# Nanobody design against a Flavobacterium HEAT repeat protein

The target is a HEAT repeat domain-containing protein from Flavobacterium.

Target sequence: MIYDNYLFKSKEEVIGLLNTGSSENIITALIGAVNGIDDWFWLEGLCLNYLHHTDFWVSKTAINSLGDIARIHKVLNVEKVLSELKLIKENKLSGLIRETVLDIELFVK

Starting nanobody, numbered sequentially along its chain: EVQLVESGGGLVQAGGSLRLSCVASGIIISEYLIAWYRQPPGNERDWVATIFRDDTIYADSVKGRFTVSRDNAKNTLYLQMNSLEPEDTATYYCWDSSNQIWGQGTLVTVSS

Predicted structure:
């Protein structure tokens, strides 16, 4: 489990950061949301929204966060998530995508 | 390509109501985090409200007066504005943060 200094307990707080549009704030919001929000469906939606973002680090964080949801909540819309991950063609993300798929397969019922 | 097109702006008396629309193409609007912003004349854009999944949050200045809703069949987001005040005068935009797409805006003028 990854140690993380960010934890947000309210969706309003997360949305406030996302609305700034800053890549750093988006990354912070995704990490803090996964650590603090107890709504897997909402969290999955956020990660999918940012999965194909033009900023590499935002996309990387969204991929990693899907793995975190699988580990923490044990539930995802697996078929939808896997199909979206398959669309990512960035070679630098291939290892993370493979690890994320393995996490989903291991932890989601 | 992703596009957001706002409409429904106009001139309205203080205390009145107006409904804005944001029609989306290139995305399924119910699956995206979409925000309403407004830009008063000569000022910066201010956040108004955000809708995502089953959750909507509002800026304090509009709570209780503005309501966001959507019609998935029309791929359209609405902003119902009630009890309008002159300070609500602004160009209203919808915005998709993940694709970094703004609509063209629709002007709302609230007369005293």

All structures and binding outcomes here are computed predictions, untested by experiment.

## The binder's loops at the target's Asn49 and Trp42

What happens when the starting binder takes Tyr32Ile and Leu33Val in CDR1, plus Ser97Phe in CDR3? It comes out behind in the prediction. Ile32 only grazes the target's Asn49, where tyrosine packed, while Val33 keeps the backbone hydrogen bond to that residue. Phe97 rests on the target's Leu18 and Asn19 but lacks the hydroxyl that bonded to the Leu18 backbone and Tyr50. Those lost bonds may matter, though the trial cannot separate the three mutations.

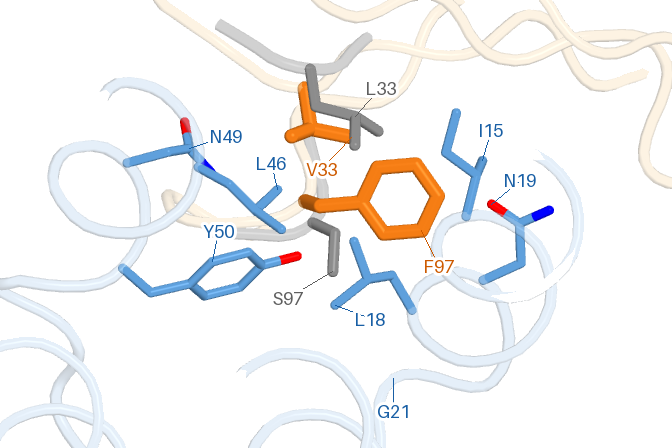
Ser97Phe and Leu33Val near the target's Leu18, Asn19, Asn49 and Tyr50, with old side chains gray, new ones orange and target residues blue. Each close-up shows one of several predicted models, with close polar atoms joined by dashes; the description keeps to bonds found in a majority of the models.

How does Arg53Gly in CDR2 fare? It is predicted to be severely damaging, and no reliable binding arrangement emerges. Arginine lay against the target's Phe41 and Trp42. Glycine offers nothing to cover those rings and may also loosen the loop.

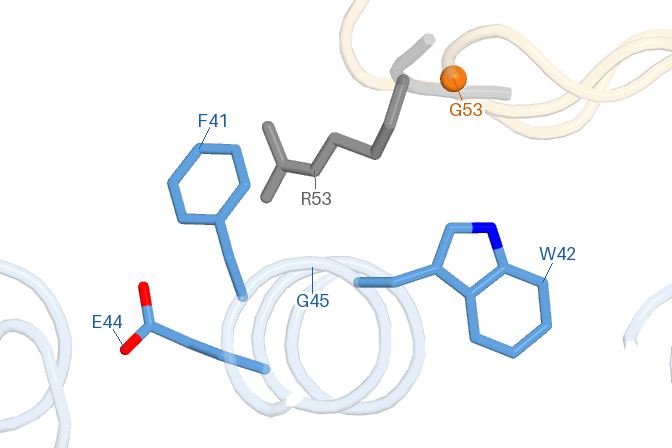
Arg53Gly beside the target's Phe41, Trp42, Glu44 and Gly45.

What about Ser97Arg alone? The variant is expected to be a weaker binder. Arginine hydrogen-bonds to the backbone of the target's Leu18 and Asn19 and packs on both, but serine's bond to the target's Tyr50 disappears. Despite the added contacts, a long, charged side chain seems to fit less well than a small hydroxyl.

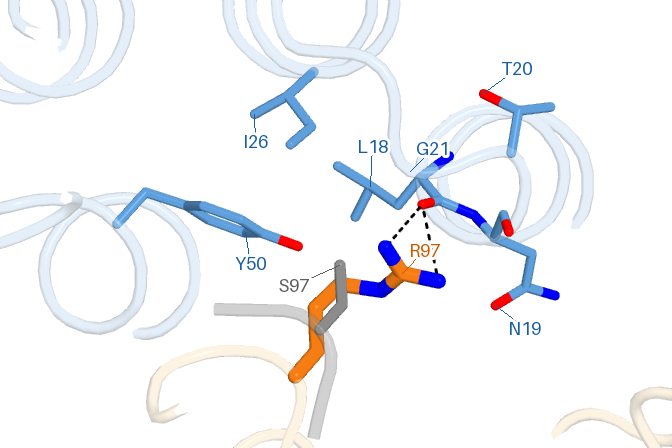
Ser97Arg near the target's Leu18, Asn19 and Tyr50.

What follows from combining Tyr32Gln, Arg53Val and Asp55Trp? The set comes out far behind in the prediction, with no dependable placement on the target. Valine shortens the side chain that met the target's Phe41 and Trp42, and tryptophan cannot replace aspartate's salt bridge to the target's Lys11. Either could contribute, as could losing Tyr32.

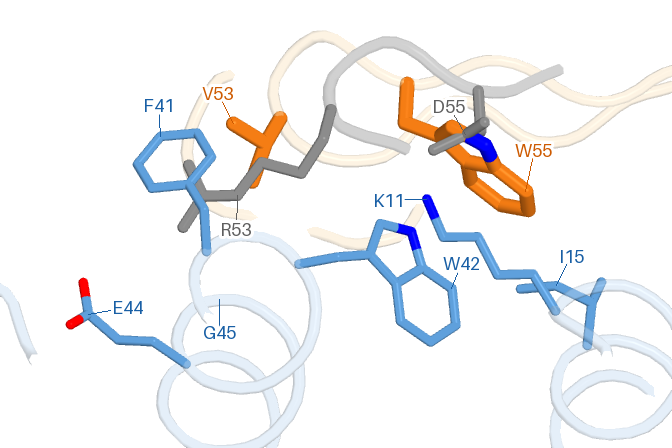
Asp55Trp and Arg53Val near the target's Lys11, Phe41 and Trp42.

## CDR2 and its neighbouring loops

How do Arg53Tyr and Asp55Val work together? They are predicted to be highly beneficial, and this variant becomes the current lead. The binder shifts, with Tyr53 covering the target's Gly45 as well as Phe41 and Trp42. Valine packs on the target's Lys11, Glu12 and Trp42 and removes a negative charge near its Asp39, while the binder's Asp54 takes over the salt bridge to Lys11. Broader packing and less repulsion plausibly share the credit.

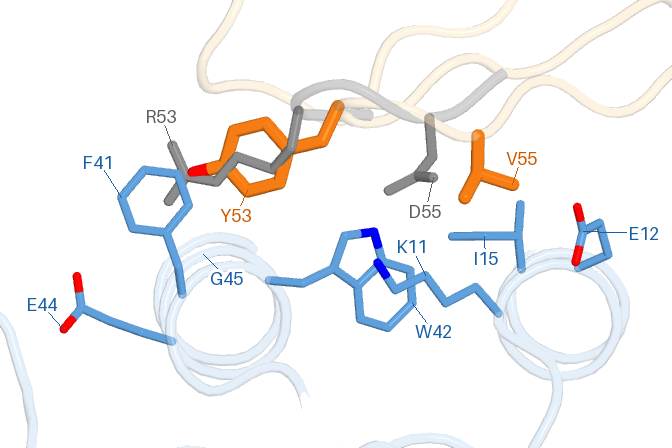
Arg53Tyr and Asp55Val near the target's Lys11, Glu12, Phe41, Trp42 and Gly45.

What does Tyr32Ser do to the current lead? It comes out ahead in the prediction and is carried forward. Both side chains only brush the target's Asn49, so the benefit is probably indirect. Without the ring, neighbours may settle better: the binder's Leu33 now packs on the target's Leu18, its Phe52 regains Asn49, and its framework Tyr37 bonds to the Asn19 backbone.

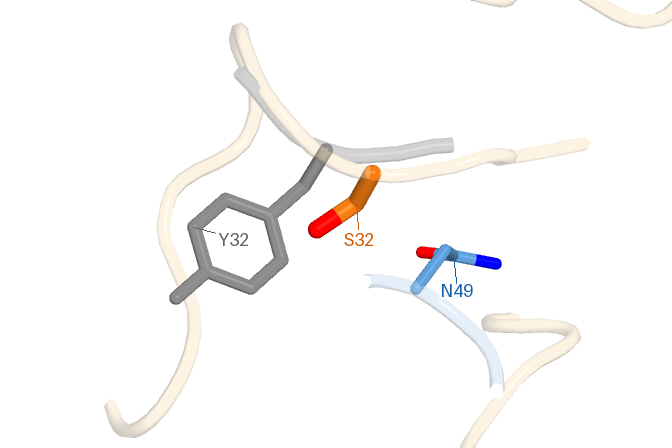
Tyr32Ser beside the target's Asn49.

How does the current lead respond to Tyr53Arg with Ile57Ser? The pair is predicted to be strongly deleterious. Arginine keeps the target's Phe41 and Trp42 but loses Gly45 and brings positive charge near its Lys80. Serine hardly reaches the target's Ile15, whereas isoleucine packed on both Ile15 and Glu12. Repulsion and lost hydrophobic contact are both possible causes.

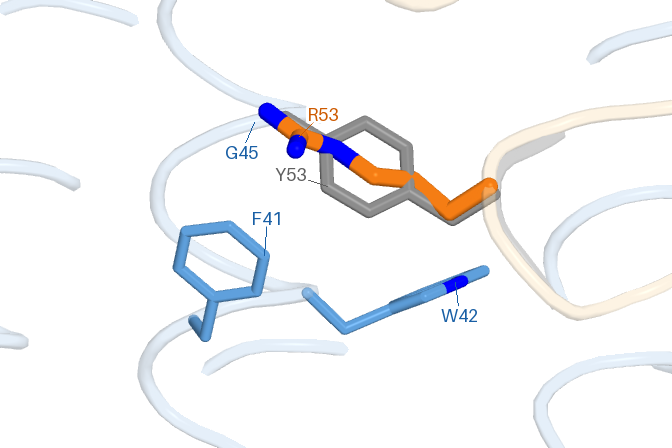
Tyr53Arg beside the target's Phe41, Trp42 and Gly45.

What comes of Phe52Gln, Ile57Val and Ser98Tyr? This variant is expected to bind more weakly than the current lead. Gln52 hydrogen-bonds to the target's Trp42 but gives up phenylalanine's packing on Ile15, Gly45 and Asn49. Val57 keeps isoleucine's partners, and CDR3's Tyr98 leaves the target's Asn49 to bond with His52 and Glu84. The new hydrogen bonds apparently fail to offset what is lost.

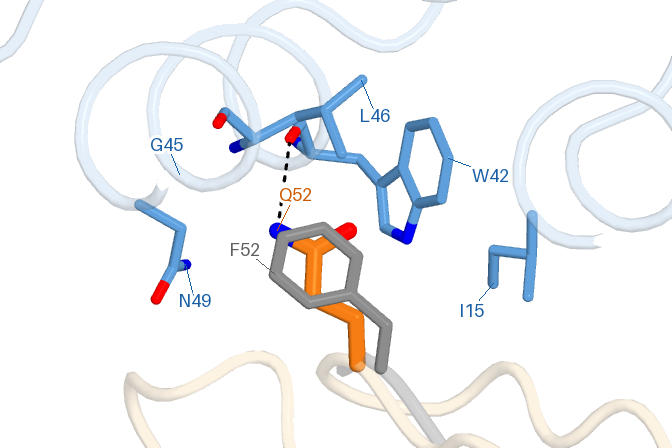
Phe52Gln among the target's Ile15, Trp42, Gly45, Leu46 and Asn49.

What if Phe52Leu, Tyr53Arg and Val55Asp are made together? The combination is predicted to be advantageous and becomes the current lead. Leucine covers less than phenylalanine but retains the target's Trp42, Gly45 and Leu46. Arg53 packs as tyrosine did, adding a hydrogen bond to the target's Phe41 backbone and a salt bridge to Glu44. Asp55 pairs with the target's Lys11, although it again sits near Asp39.

The starting binder also had Arg53 and Asp55, without the Glu44 bridge. The smaller Leu52, perhaps helped by Ser32, may let arginine reach that partner.

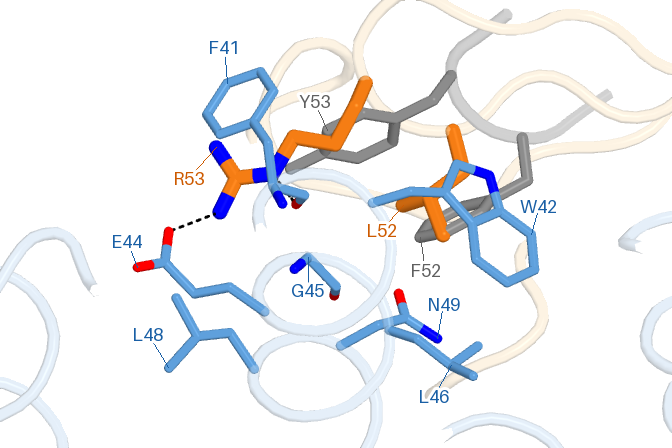
Tyr53Arg and Phe52Leu near the target's Phe41, Trp42, Glu44, Gly45 and Leu46.

What is the effect of Asp55Gln? It is predicted to be neutral, and aspartate stays. Glutamine preserves packing on the target's Lys11 and Trp42 and hydrogen-bonds to Lys11 and Asp39. Losing a salt bridge seems to be balanced by turning a repulsion into a hydrogen bond.

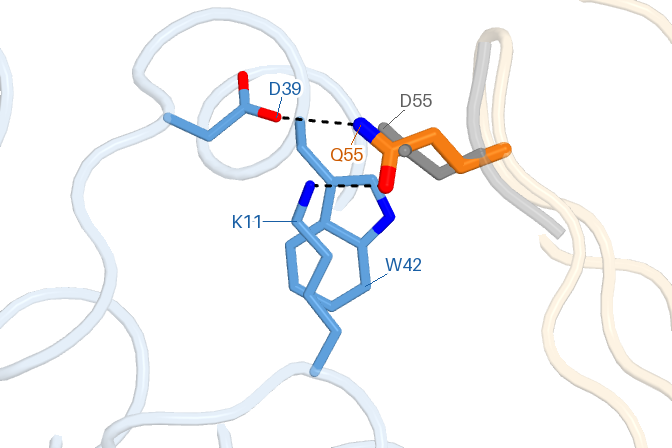
Asp55Gln beside the target's Lys11, Asp39 and Trp42.

Where do Leu52Gln, Arg53Trp and Ser97Asp leave the design? They put it far behind in the prediction, without a credible bound arrangement. The mutations make a hydrophobic position polar, remove the charge that paired with the target's Glu44, and put an acid where serine was by now bonding to the target's Asn49. Their individual costs are unknown.

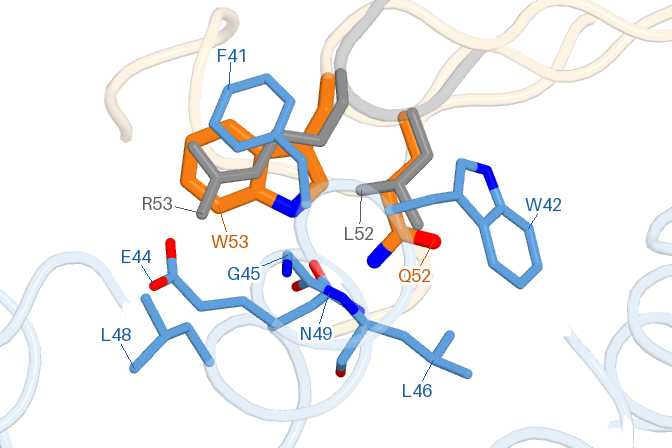
Arg53Trp and Leu52Gln near the target's Trp42, Glu44 and Leu46, with the variant laid onto the earlier design's pose.

## CDR1, CDR2 and the target helix from Phe41 to Tyr50

How do Ser32Leu, Leu33Tyr and Tyr58Asn fare? The result is expected to be a much weaker binder. Leu32 scarcely meets the target, like serine before it, and CDR2 position 58 has no lasting contact either way. Tyr33 keeps leucine's hold on the target's Asn49 and adds Ile15, Leu18 and Asn19, while the binder's Asp55 loses its packing on Lys11. These contacts do not explain so large a drop.

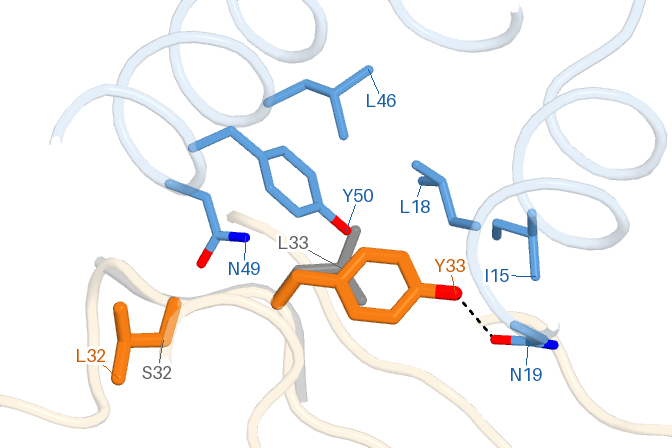
Leu33Tyr and Ser32Leu near the target's Ile15, Leu18, Asn19 and Asn49.

What about Ser32Tyr with Arg53Gln? Together they are predicted to be damaging. Glutamine keeps arginine's packing and its bond to the target's Phe41 backbone but cannot form the Glu44 salt bridge. Tyr32 restores a ring that hardly contacts the target and whose removal helped earlier, so both mutations may carry a cost.

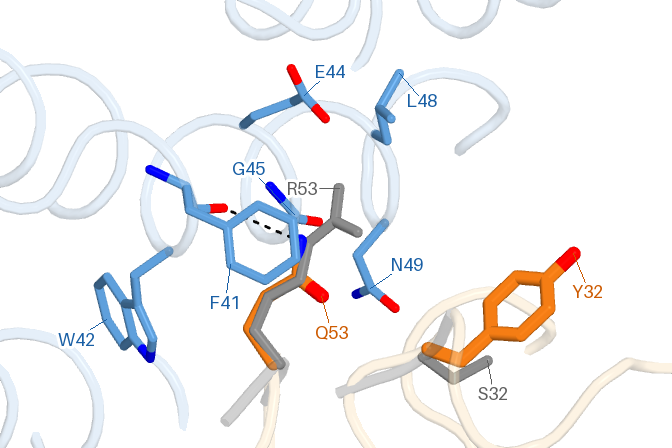
Arg53Gln and Ser32Tyr near the target's Phe41, Trp42, Glu44 and Asn49.

How does Arg53Asn do by itself? It falls far behind the current lead in the prediction. Asparagine still packs on the target's Phe41 and bonds to its backbone, but Trp42, Gly45 and the Glu44 salt bridge are all lost. This single mutation suggests that arginine's reach, its charge or both matter here.

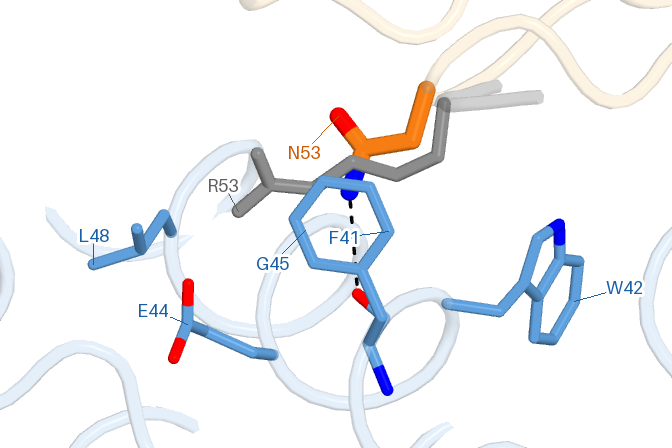
Arg53Asn beside the target's Phe41, Trp42, Glu44 and Gly45.

What happens with Arg53Tyr and Ser98His? The trial is predicted to be strongly deleterious. Tyrosine covers the target's Phe41, Trp42 and Gly45 but forfeits the backbone bond and salt bridge. His98 keeps serine's packing on the target's Asn49, adding a backbone bond there and contact with His52. Tyr53 appeared in earlier leads alongside Phe52 and Val55, so its value may depend on its neighbours, or histidine may be responsible.

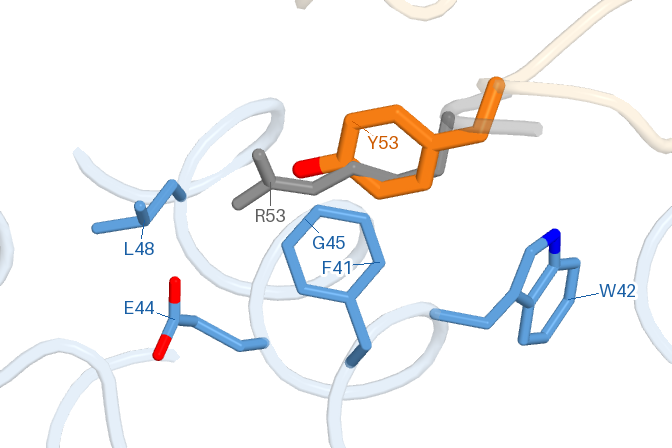
Arg53Tyr beside the target's Phe41, Trp42, Glu44 and Gly45.

## Position 33 in the binder's CDR1

What does Leu33Asp do? It is predicted to be severely damaging, and the binder finds no convincing position. Leucine packed on the target's Asn49 and bonded to it through its own backbone. Aspartate probably pays heavily for burying a charge near the target's hydrophobic Leu18 and Leu46.

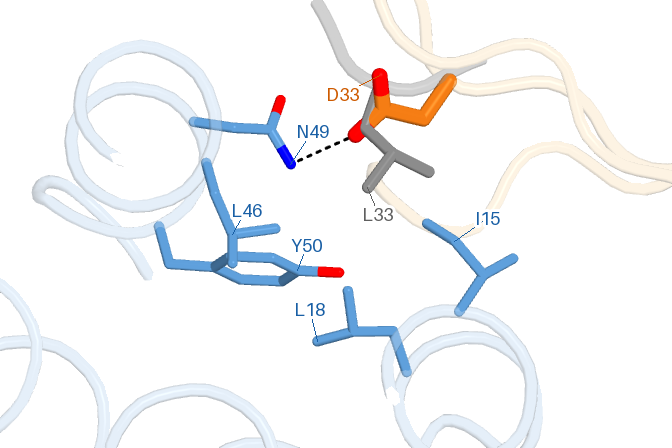
Leu33Asp near the target's Leu18, Leu46 and Asn49.

And Leu33His? This variant is expected to be a far weaker binder. The binder moves, and histidine trades the target's Asn49 for packing on Leu48 and a hydrogen bond to Glu84. In CDR2, Leu52 loses the target's Gly45 and Asp55 stops packing on Lys11. The polar ring seems a poor fit for leucine's site.

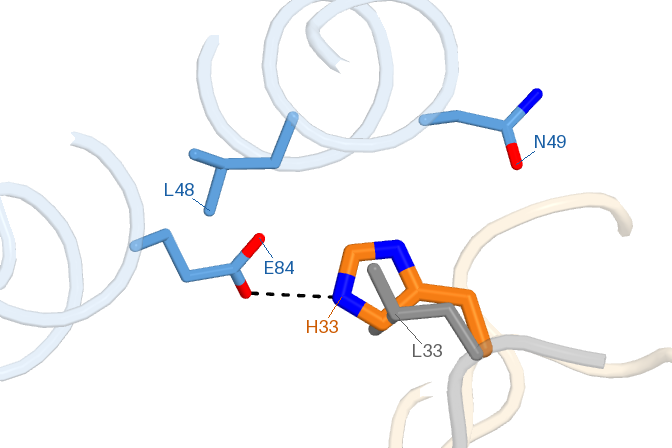
Leu33His near the target's Leu48, Asn49 and Glu84, with the old binder laid onto the new pose.

## The interface as a whole

The best design overall comes from the Phe52Leu, Tyr53Arg and Val55Asp trial. It differs from the start only by Tyr32Ser and Phe52Leu, yet comes out far ahead in the prediction, with a confidently modelled interface.

Final sequence: EVQLVESGGGLVQAGGSLRLSCVASGIIISESLIAWYRQPPGNERDWVATILRDDTIYADSVKGRFTVSRDNAKNTLYLQMNSLEPEDTATYYCWDSSNQIWGQGTLVTVSS

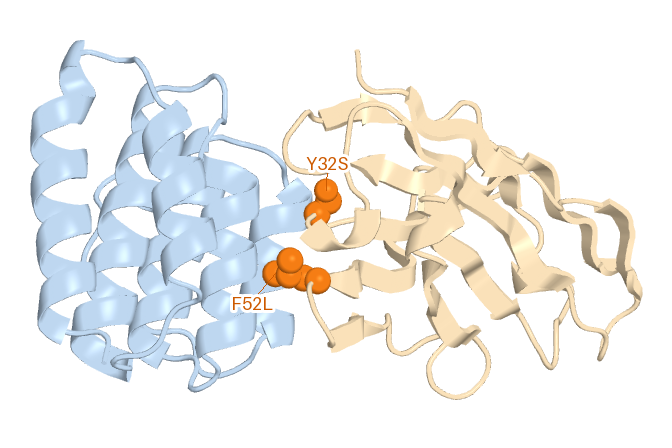
The final complex, with the target pale blue, the binder pale orange and side chains that differ from the start as orange spheres.

The predictions favor an interface centred on CDR2. Binder position 52 suits a hydrophobic residue against the target's Trp42, Gly45 and Leu46. With leucine there, position 53 does best as arginine, spanning the target's Phe41 and Trp42 and pairing with Glu44. Position 55 accepts aspartate or glutamine beside the target's Lys11. Isoleucine remains the choice at 57, though it was never changed alone.

In CDR1, they favor a small serine at 32 and leucine at 33, which holds the target's Asn49. CDR3 keeps small, polar serines at 97 and 98, also against Asn49, while framework Tyr37 and Trp47 meet the target's Asn19.

The predictions argue against short side chains at 53, aspartate or histidine at 33, and bulk at 97. Additional contacts often accompanied poorer predictions, so judge each mutation by what it displaces as well as what it adds.